# A nanobody against an Eikenella corrodens DUF4926 domain-containing protein

Target sequence: MPYQLLAVVELIRDIPEHHLPAGARGVIVDIYGQDKYEVEFVGENGETLALLALNGQTDFKQPGKLGKAS

Starting nanobody, numbered sequentially along the chain: QVQLVETGGGLVQAGGSLRLSCAASGNRARILALGWFRQAPGKQRELVAAILSSGKLIYADSVKGRFTISRDNTKGSVYLQMNSLKPEDTAVYYCAAVGAENPDDLKLYWGRGTQVTVSS

Computed backbone of the complex, before any changes:
Amino acid sequence: MPYQLLAVVELIRDIPEHHLPAGARGVIVDIYGQDKYEVEFVGENGETLALLALNGQTDFKQPGKLGKAS
Amino acid sequence: QVQLVETGGGLVQAGGSLRLSCAASGNRARILALGWFRQAPGKQRELVAAILSSGKLIYADSVKGRFTISRDNTKGSVYLQMNSLKPEDTAVYYCAAVGAENPDDLKLYWGRGTQVTVSS
């Protein structure tokens, strides 16, 4: 599914070089086309932990739905 | 939690102008982006304009040169100045914010929307 700017997304794999585990949440801040997106991950103090070019088919998904039963 | 309240909508003639305002209130989620989306009847909600925490501005192609997004950091408000309005700009306009109190709680927050109607 295509993602729009400001969509919140969730990693489906670890990115160890940036200390980002699967499940980490980021926000889409740019769209390059063909499932390629720039995603910003932030720390607890609002600092940018990573700003990464990622693939929407292989690297992230929509986060779990509101009220998701575990 | 972020609460967003839009004001400034209304009825205006084609070629006219409106200024939308959005006040953020409630808990102090760290805000990473602020923007405006719109939804016309029978259409999907679409991005109109956004301002990122970096200061980068994003506009839909259909509004470039006519709409300007701005932010007042002291008031925590975001504005959309809409000039040269056209009937196709008729929609409910929603303020939106991306924010989190912690990394695991990053969310996209929405206001209730304000109607903009542009008559020919």

All structures here, and every gain, loss or tie in binding, are computational estimates rather than measurements.

## The CDRs and the target's strands

The first mutant combines A50->W and L108->M. Binder A50 grazes target L6, while binder L108 grazes target L6 and V8. The pair is predicted to hinder binding. No reliable pose emerges, though tryptophan may be too bulky for alanine's place. The starting design remains the baseline.

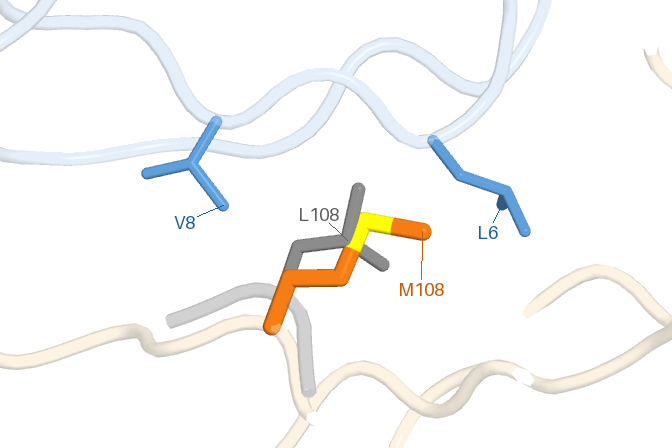
L108->M near target L6 and V8, overlaid on the earlier pose, with old side chains gray, new ones orange and target residues blue. The close-ups each come from a single predicted structure, whose polar contacts are dashed; some don't hold up in repeat predictions, and the text doesn't count them.

Next come L32->V, L106->V and K107->E. Binder L32 rests on target V42, and K107 brushes target V8. Binder L106 lies against target V8, R25 and G26, hydrogen-bonding to R25 through the backbone. Compared with the baseline, predicted binding is equivalent. The valines preserve these contacts except target G26, which may explain the tie.

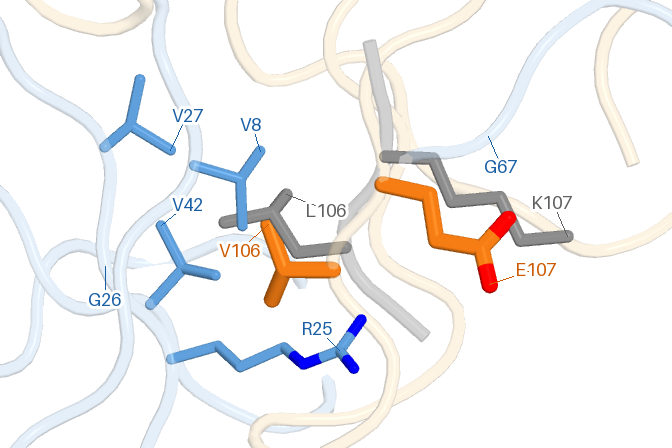
L106->V and K107->E near target V8, R25 and G26.

L32->Q, L106->I and L108->G replace leucines touching target V42, the V8/R25/G26 patch and, lightly, L6 and V8, respectively. The modelled interaction persists about unaltered, but the pose is too uncertain to interpret.

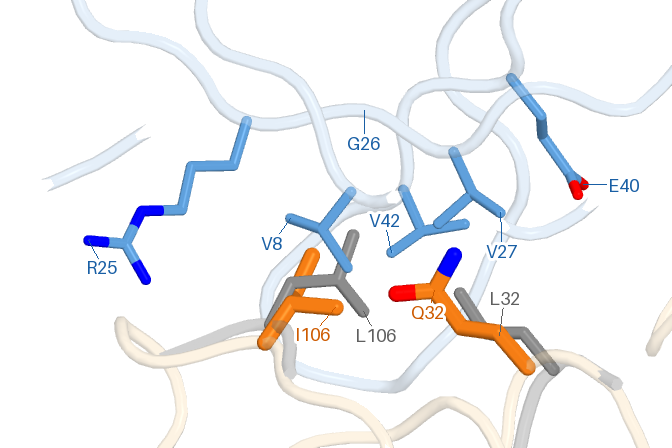
L106->I and L32->Q near target V8, R25 and V42.

L32->P, L52->I and V98->S alter the binder's contacts with target V42, V29 and the L6/V27 pair, respectively. They make it bind worse in the prediction. There is no dependable pose, but serine offers less nonpolar surface and proline constrains the backbone, so either could be costly.

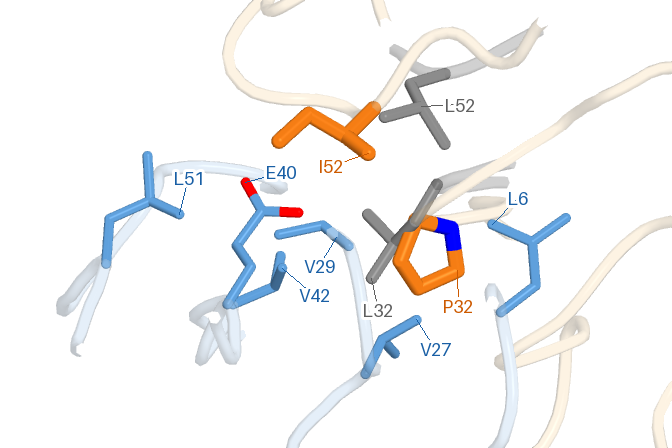
L52->I and L32->P near target V29 and V42.

## Around the target's G43–G46 loop

R30->S shortens a binder residue lying against target N45 and G46, while L108->I alters the light touch on target L6 and V8. The model returns essentially unaltered binding, without a trustworthy pose to explain it.

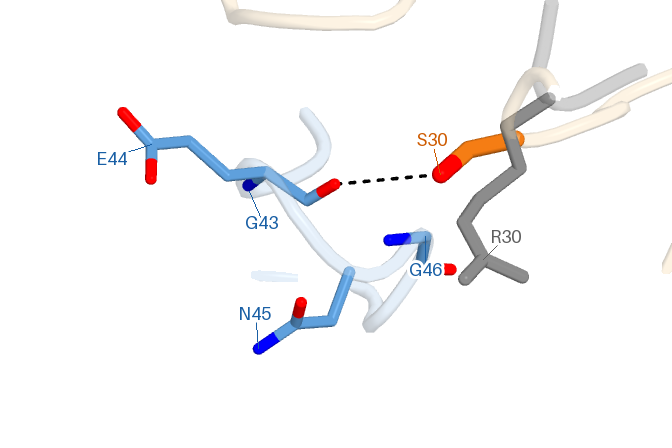
R30->S beside target N45 and G46.

R30->T revisits that loop contact, joined by P103->V and D104->L. Binder P103 sits against target G43 and E44, and D104 skims target R25. The set is predicted to be binding-neutral. All three new residues make only glancing contacts, binder L104 with target A24 and R25.

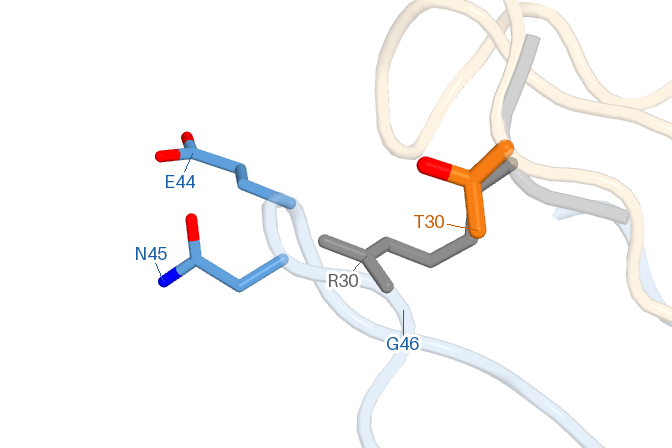
R30->T beside target E44, N45 and G46.

L32->M and L108->Y change the leucine on target V42 and the one grazing target L6 and V8. Computed binding is about equivalent to the baseline's, and the new contacts cannot be placed with confidence. None of the swaps so far is kept.

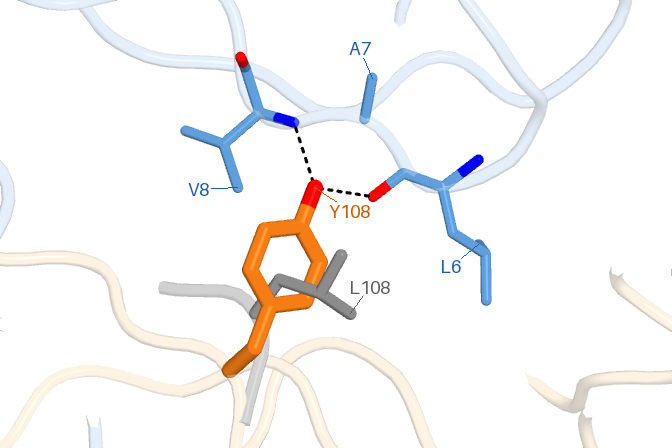
L108->Y near target L6, A7 and V8.

L32->V returns at the contact with target V42, now with S53->F, whose serine barely reaches target E40. Once they are introduced, the predicted interaction strengthens. Binder V32 holds target V42, and F53 settles against target G46, where the lack of a side chain may let a ring approach. Neither swap is isolated, and both enter the baseline.

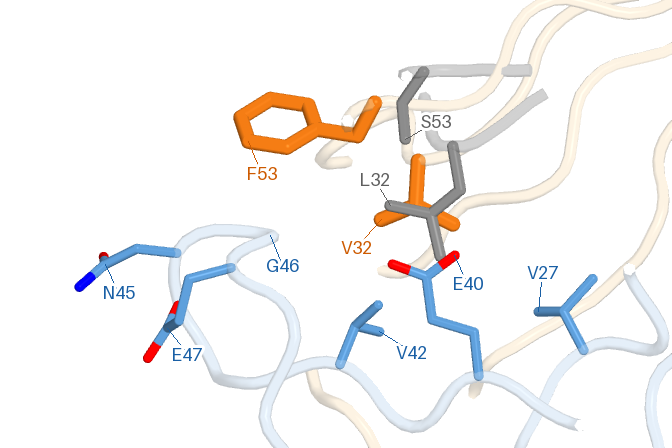
L32->V and S53->F near target E40, V42 and G46.

## CDR3 and the surface around target R25

The next mutant carries L57->A, N102->G and D104->L. Binder L57 and N102 have no stable target contact, while D104 makes a backbone hydrogen bond to target R25. The swaps make the nanobody a far better predicted binder and are all kept.

The pose shifts. Binder L104 nestles against target L20, P21, A24 and L49 and forms backbone-to-backbone hydrogen bonds with target R25 and V42. Binder F53 leaves target G46, and L106 and L108 lose some packing. Leucine suits this nonpolar pocket better than a charged aspartate would. Yet D104->L was earlier part of a neutral mutant, so context probably matters: flexible binder G102 may let the loop settle.

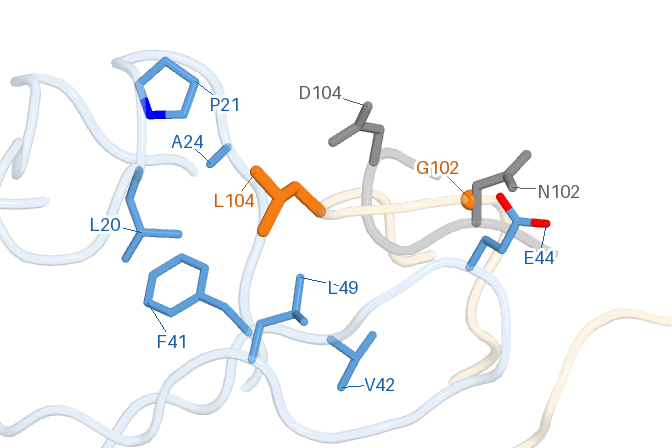
D104->L and N102->G near target L20, P21, A24 and V42, with the old binder overlaid on the new pose.

G102->S, L104->D and L108->I follow. Binder G102 brushes target V42 through E44, L104 fills the pocket, and L108 grazes target L6 and V8. The model reports greatly impaired binding. No pose is reliable, but putting a charge into a nonpolar pocket is a plausible cause. The swaps are dropped.

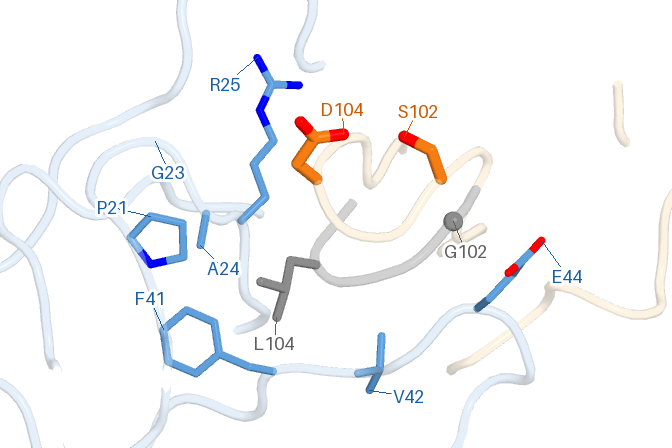
L104->D and G102->S near target P21, A24 and V42.

L106->V now comes alone. In the baseline, this leucine contacts target V8, G26, V27 and V42 and has a backbone hydrogen bond to target R25. The swap is predicted to help binding greatly and is kept. Binder V106 lies against target V8, R25 and G26, without that bond. The contacts alone do not explain the gain. Perhaps the shorter side chain fits better in the shifted pose, since the same swap was part of a tie before the shift.

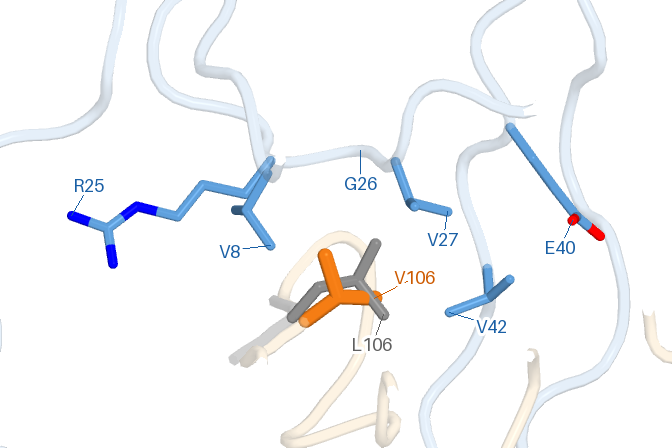
L106->V among target V8, R25, G26 and V27.

G102->K, P103->L and L104->A replace the binder's glycine beside target V42 through E44, its proline on target E44 and its pocket leucine. Predicted binding is far looser, so the baseline stands. The pose is uncertain, but alanine would underfill the pocket, and losing glycine and proline could reshape the loop.

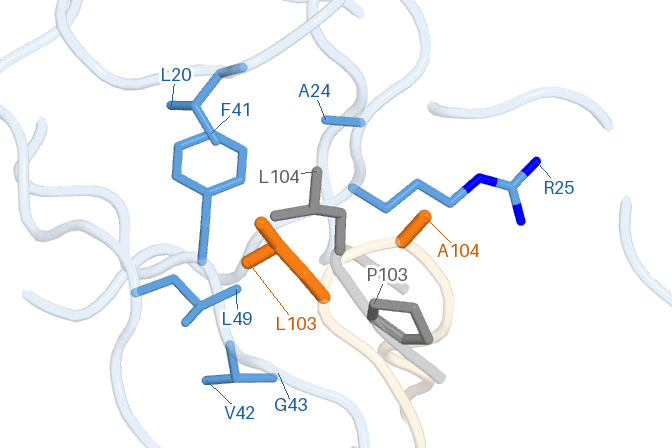
L104->A and P103->L near target L20, A24 and V42, overlaid on the earlier pose.

D105->N removes a binder charge that only skims target R25 and V42. The computed interaction persists about unaltered. Asparagine makes the same faint contacts, suggesting that the charge contributes little in this baseline, which keeps D105.

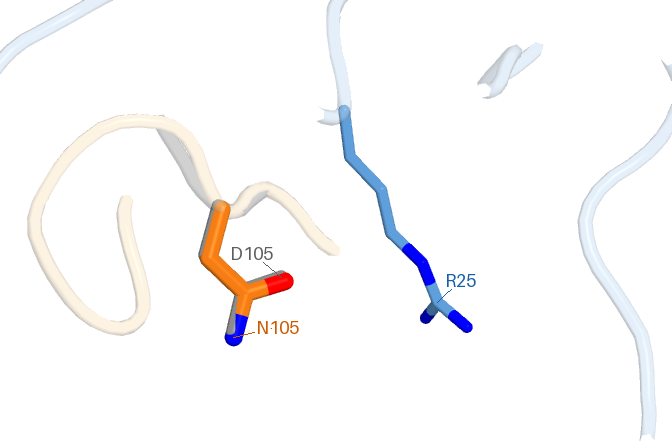
D105->N beside target R25.

R30->L, K56->R and L104->I come together. Binder R30 lies on target N45, K56 forms a salt bridge with target D30, and L104 occupies the pocket. They make the nanobody a much worse predicted binder and are discarded.

The pose shifts. Binder L30 contacts target N45 and G46, and R56 bridges to target D30 and E38. However, binder I104 loses the pocket packing and the bond to target V42, retaining a backbone bond to target R25. Isoleucine branches nearer the backbone than leucine and may fit poorly, though other contacts change too.

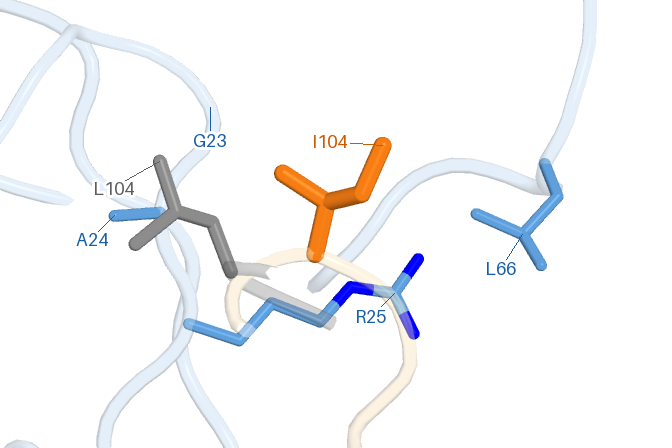
L104->I near target A24 and R25, with the old binder overlaid on the new pose.

## CDR2 and target V29, D30 and E40

The next swaps are F53->S, I58->K and E101->L. Binder F53 and E101 lack steady target contacts, while I58 rests on target L5. The model gives improved binding, and all three join the baseline.

Binder S53 hydrogen-bonds to target E40. Binder K58 stays against target L5 and takes over the salt bridge to target D30 from binder K56. Binder L101 makes no steady contact, and L104 loses target L49. Lysine plausibly suits this spot by offering both a nonpolar stem and a charged tip, though its share of the gain is unknown.

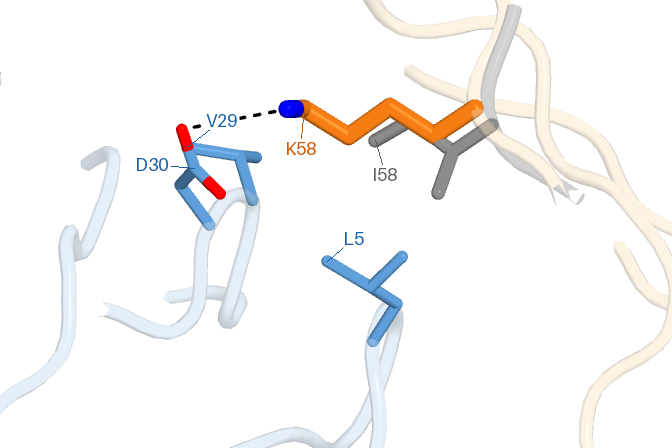
I58->K beside target L5, V29 and D30.

G35->A, S53->L and K107->R change light contacts with target L6 and V8 at binder positions 35 and 107, and the hydrogen bond to target E40 at 53. Together they are predicted to hinder binding greatly and are not kept. Binder L53 only grazes target E40 and G46. Despite some new contacts, binder F37, L47 and P103 lose their holds on target L6, Q4 and E44, respectively. These losses and the missing serine bond may account for the drop.

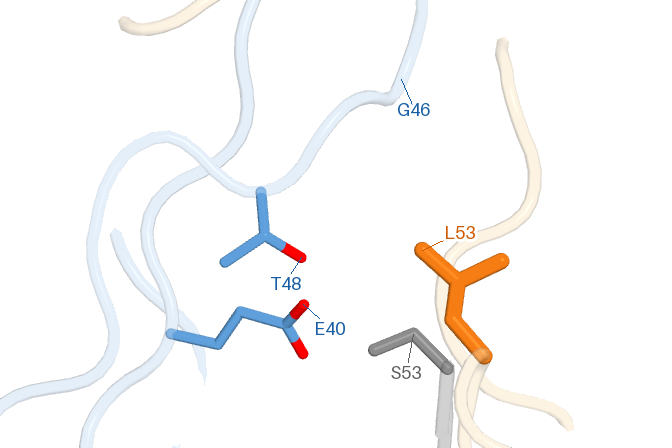
S53->L near target E40, G46 and T48.

L34->Y, L52->Q and D105->P replace binder residues that respectively graze target L6, rest on target V29 and now form a salt bridge with target R25. Compared with the baseline, computed binding is far looser. The new residues touch the same partners, but proline cannot make the salt bridge. The pose also shifts, and although contacts appear elsewhere, binder L47, P103 and L104 lose target Q4, E44 and L20. Glutamine's polarity against valine or a stiffened CDR3 could contribute.

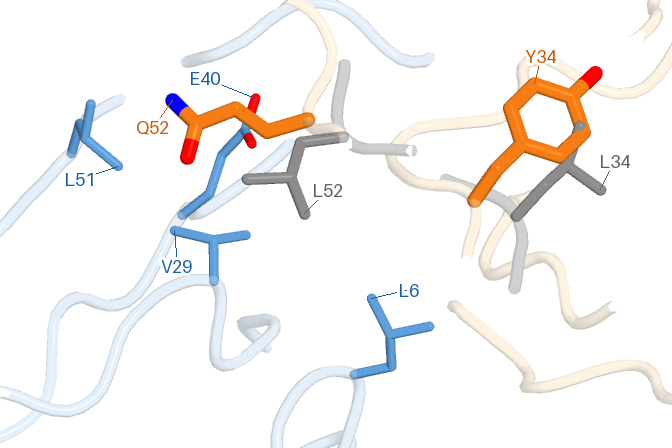
L52->Q and L34->Y near target V29 and L6.

## The whole interface

The best design is the baseline established by F53->S, I58->K and E101->L. Relative to the start, it carries L32->V, L57->A, I58->K, E101->L, N102->G, D104->L and L106->V. It is predicted to bind far better, with a confidently modelled interface.

Final sequence: QVQLVETGGGLVQAGGSLRLSCAASGNRARIVALGWFRQAPGKQRELVAAILSSGKAKYADSVKGRFTISRDNTKGSVYLQMNSLKPEDTAVYYCAAVGALGPLDVKLYWGRGTQVTVSS

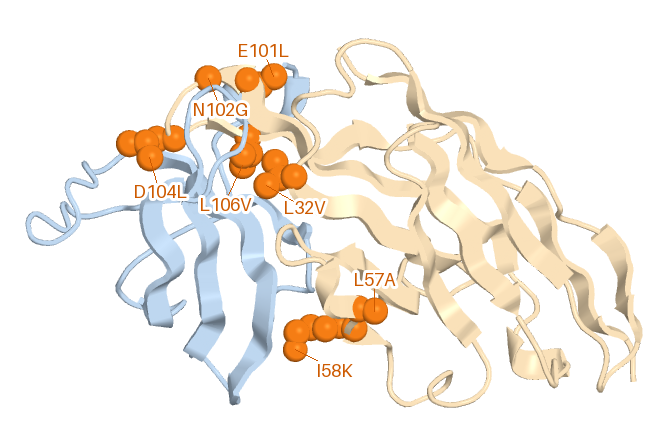
The final complex, with the target pale blue, the binder pale orange and side chains that differ from the start as orange spheres.

The predictions favor a CDR3 with leucine at 104, packed against target L20, P21 and A24 while its backbone bonds to target R25 and V42. They favor compact valine at binder 106 against target V8, R25 and G26, the only gain traced to a single swap. Binder G102 and P103 accompany this arrangement.

Around it, the favored design covers nonpolar target residues with nonpolar binder side chains: V32 on V42, L52 on V29, L47 on L5, and F37, A50 and V98 on L6. Target acids get polar partners, with binder S53 at E40 and K58 at D30. The charge on binder D105 appeared dispensable when tested alone.

The predictions argue against aspartate, alanine or isoleucine at binder 104, and more tentatively against bulk at 50 or polar residues at 52 and 98, although each was tried only alongside other swaps.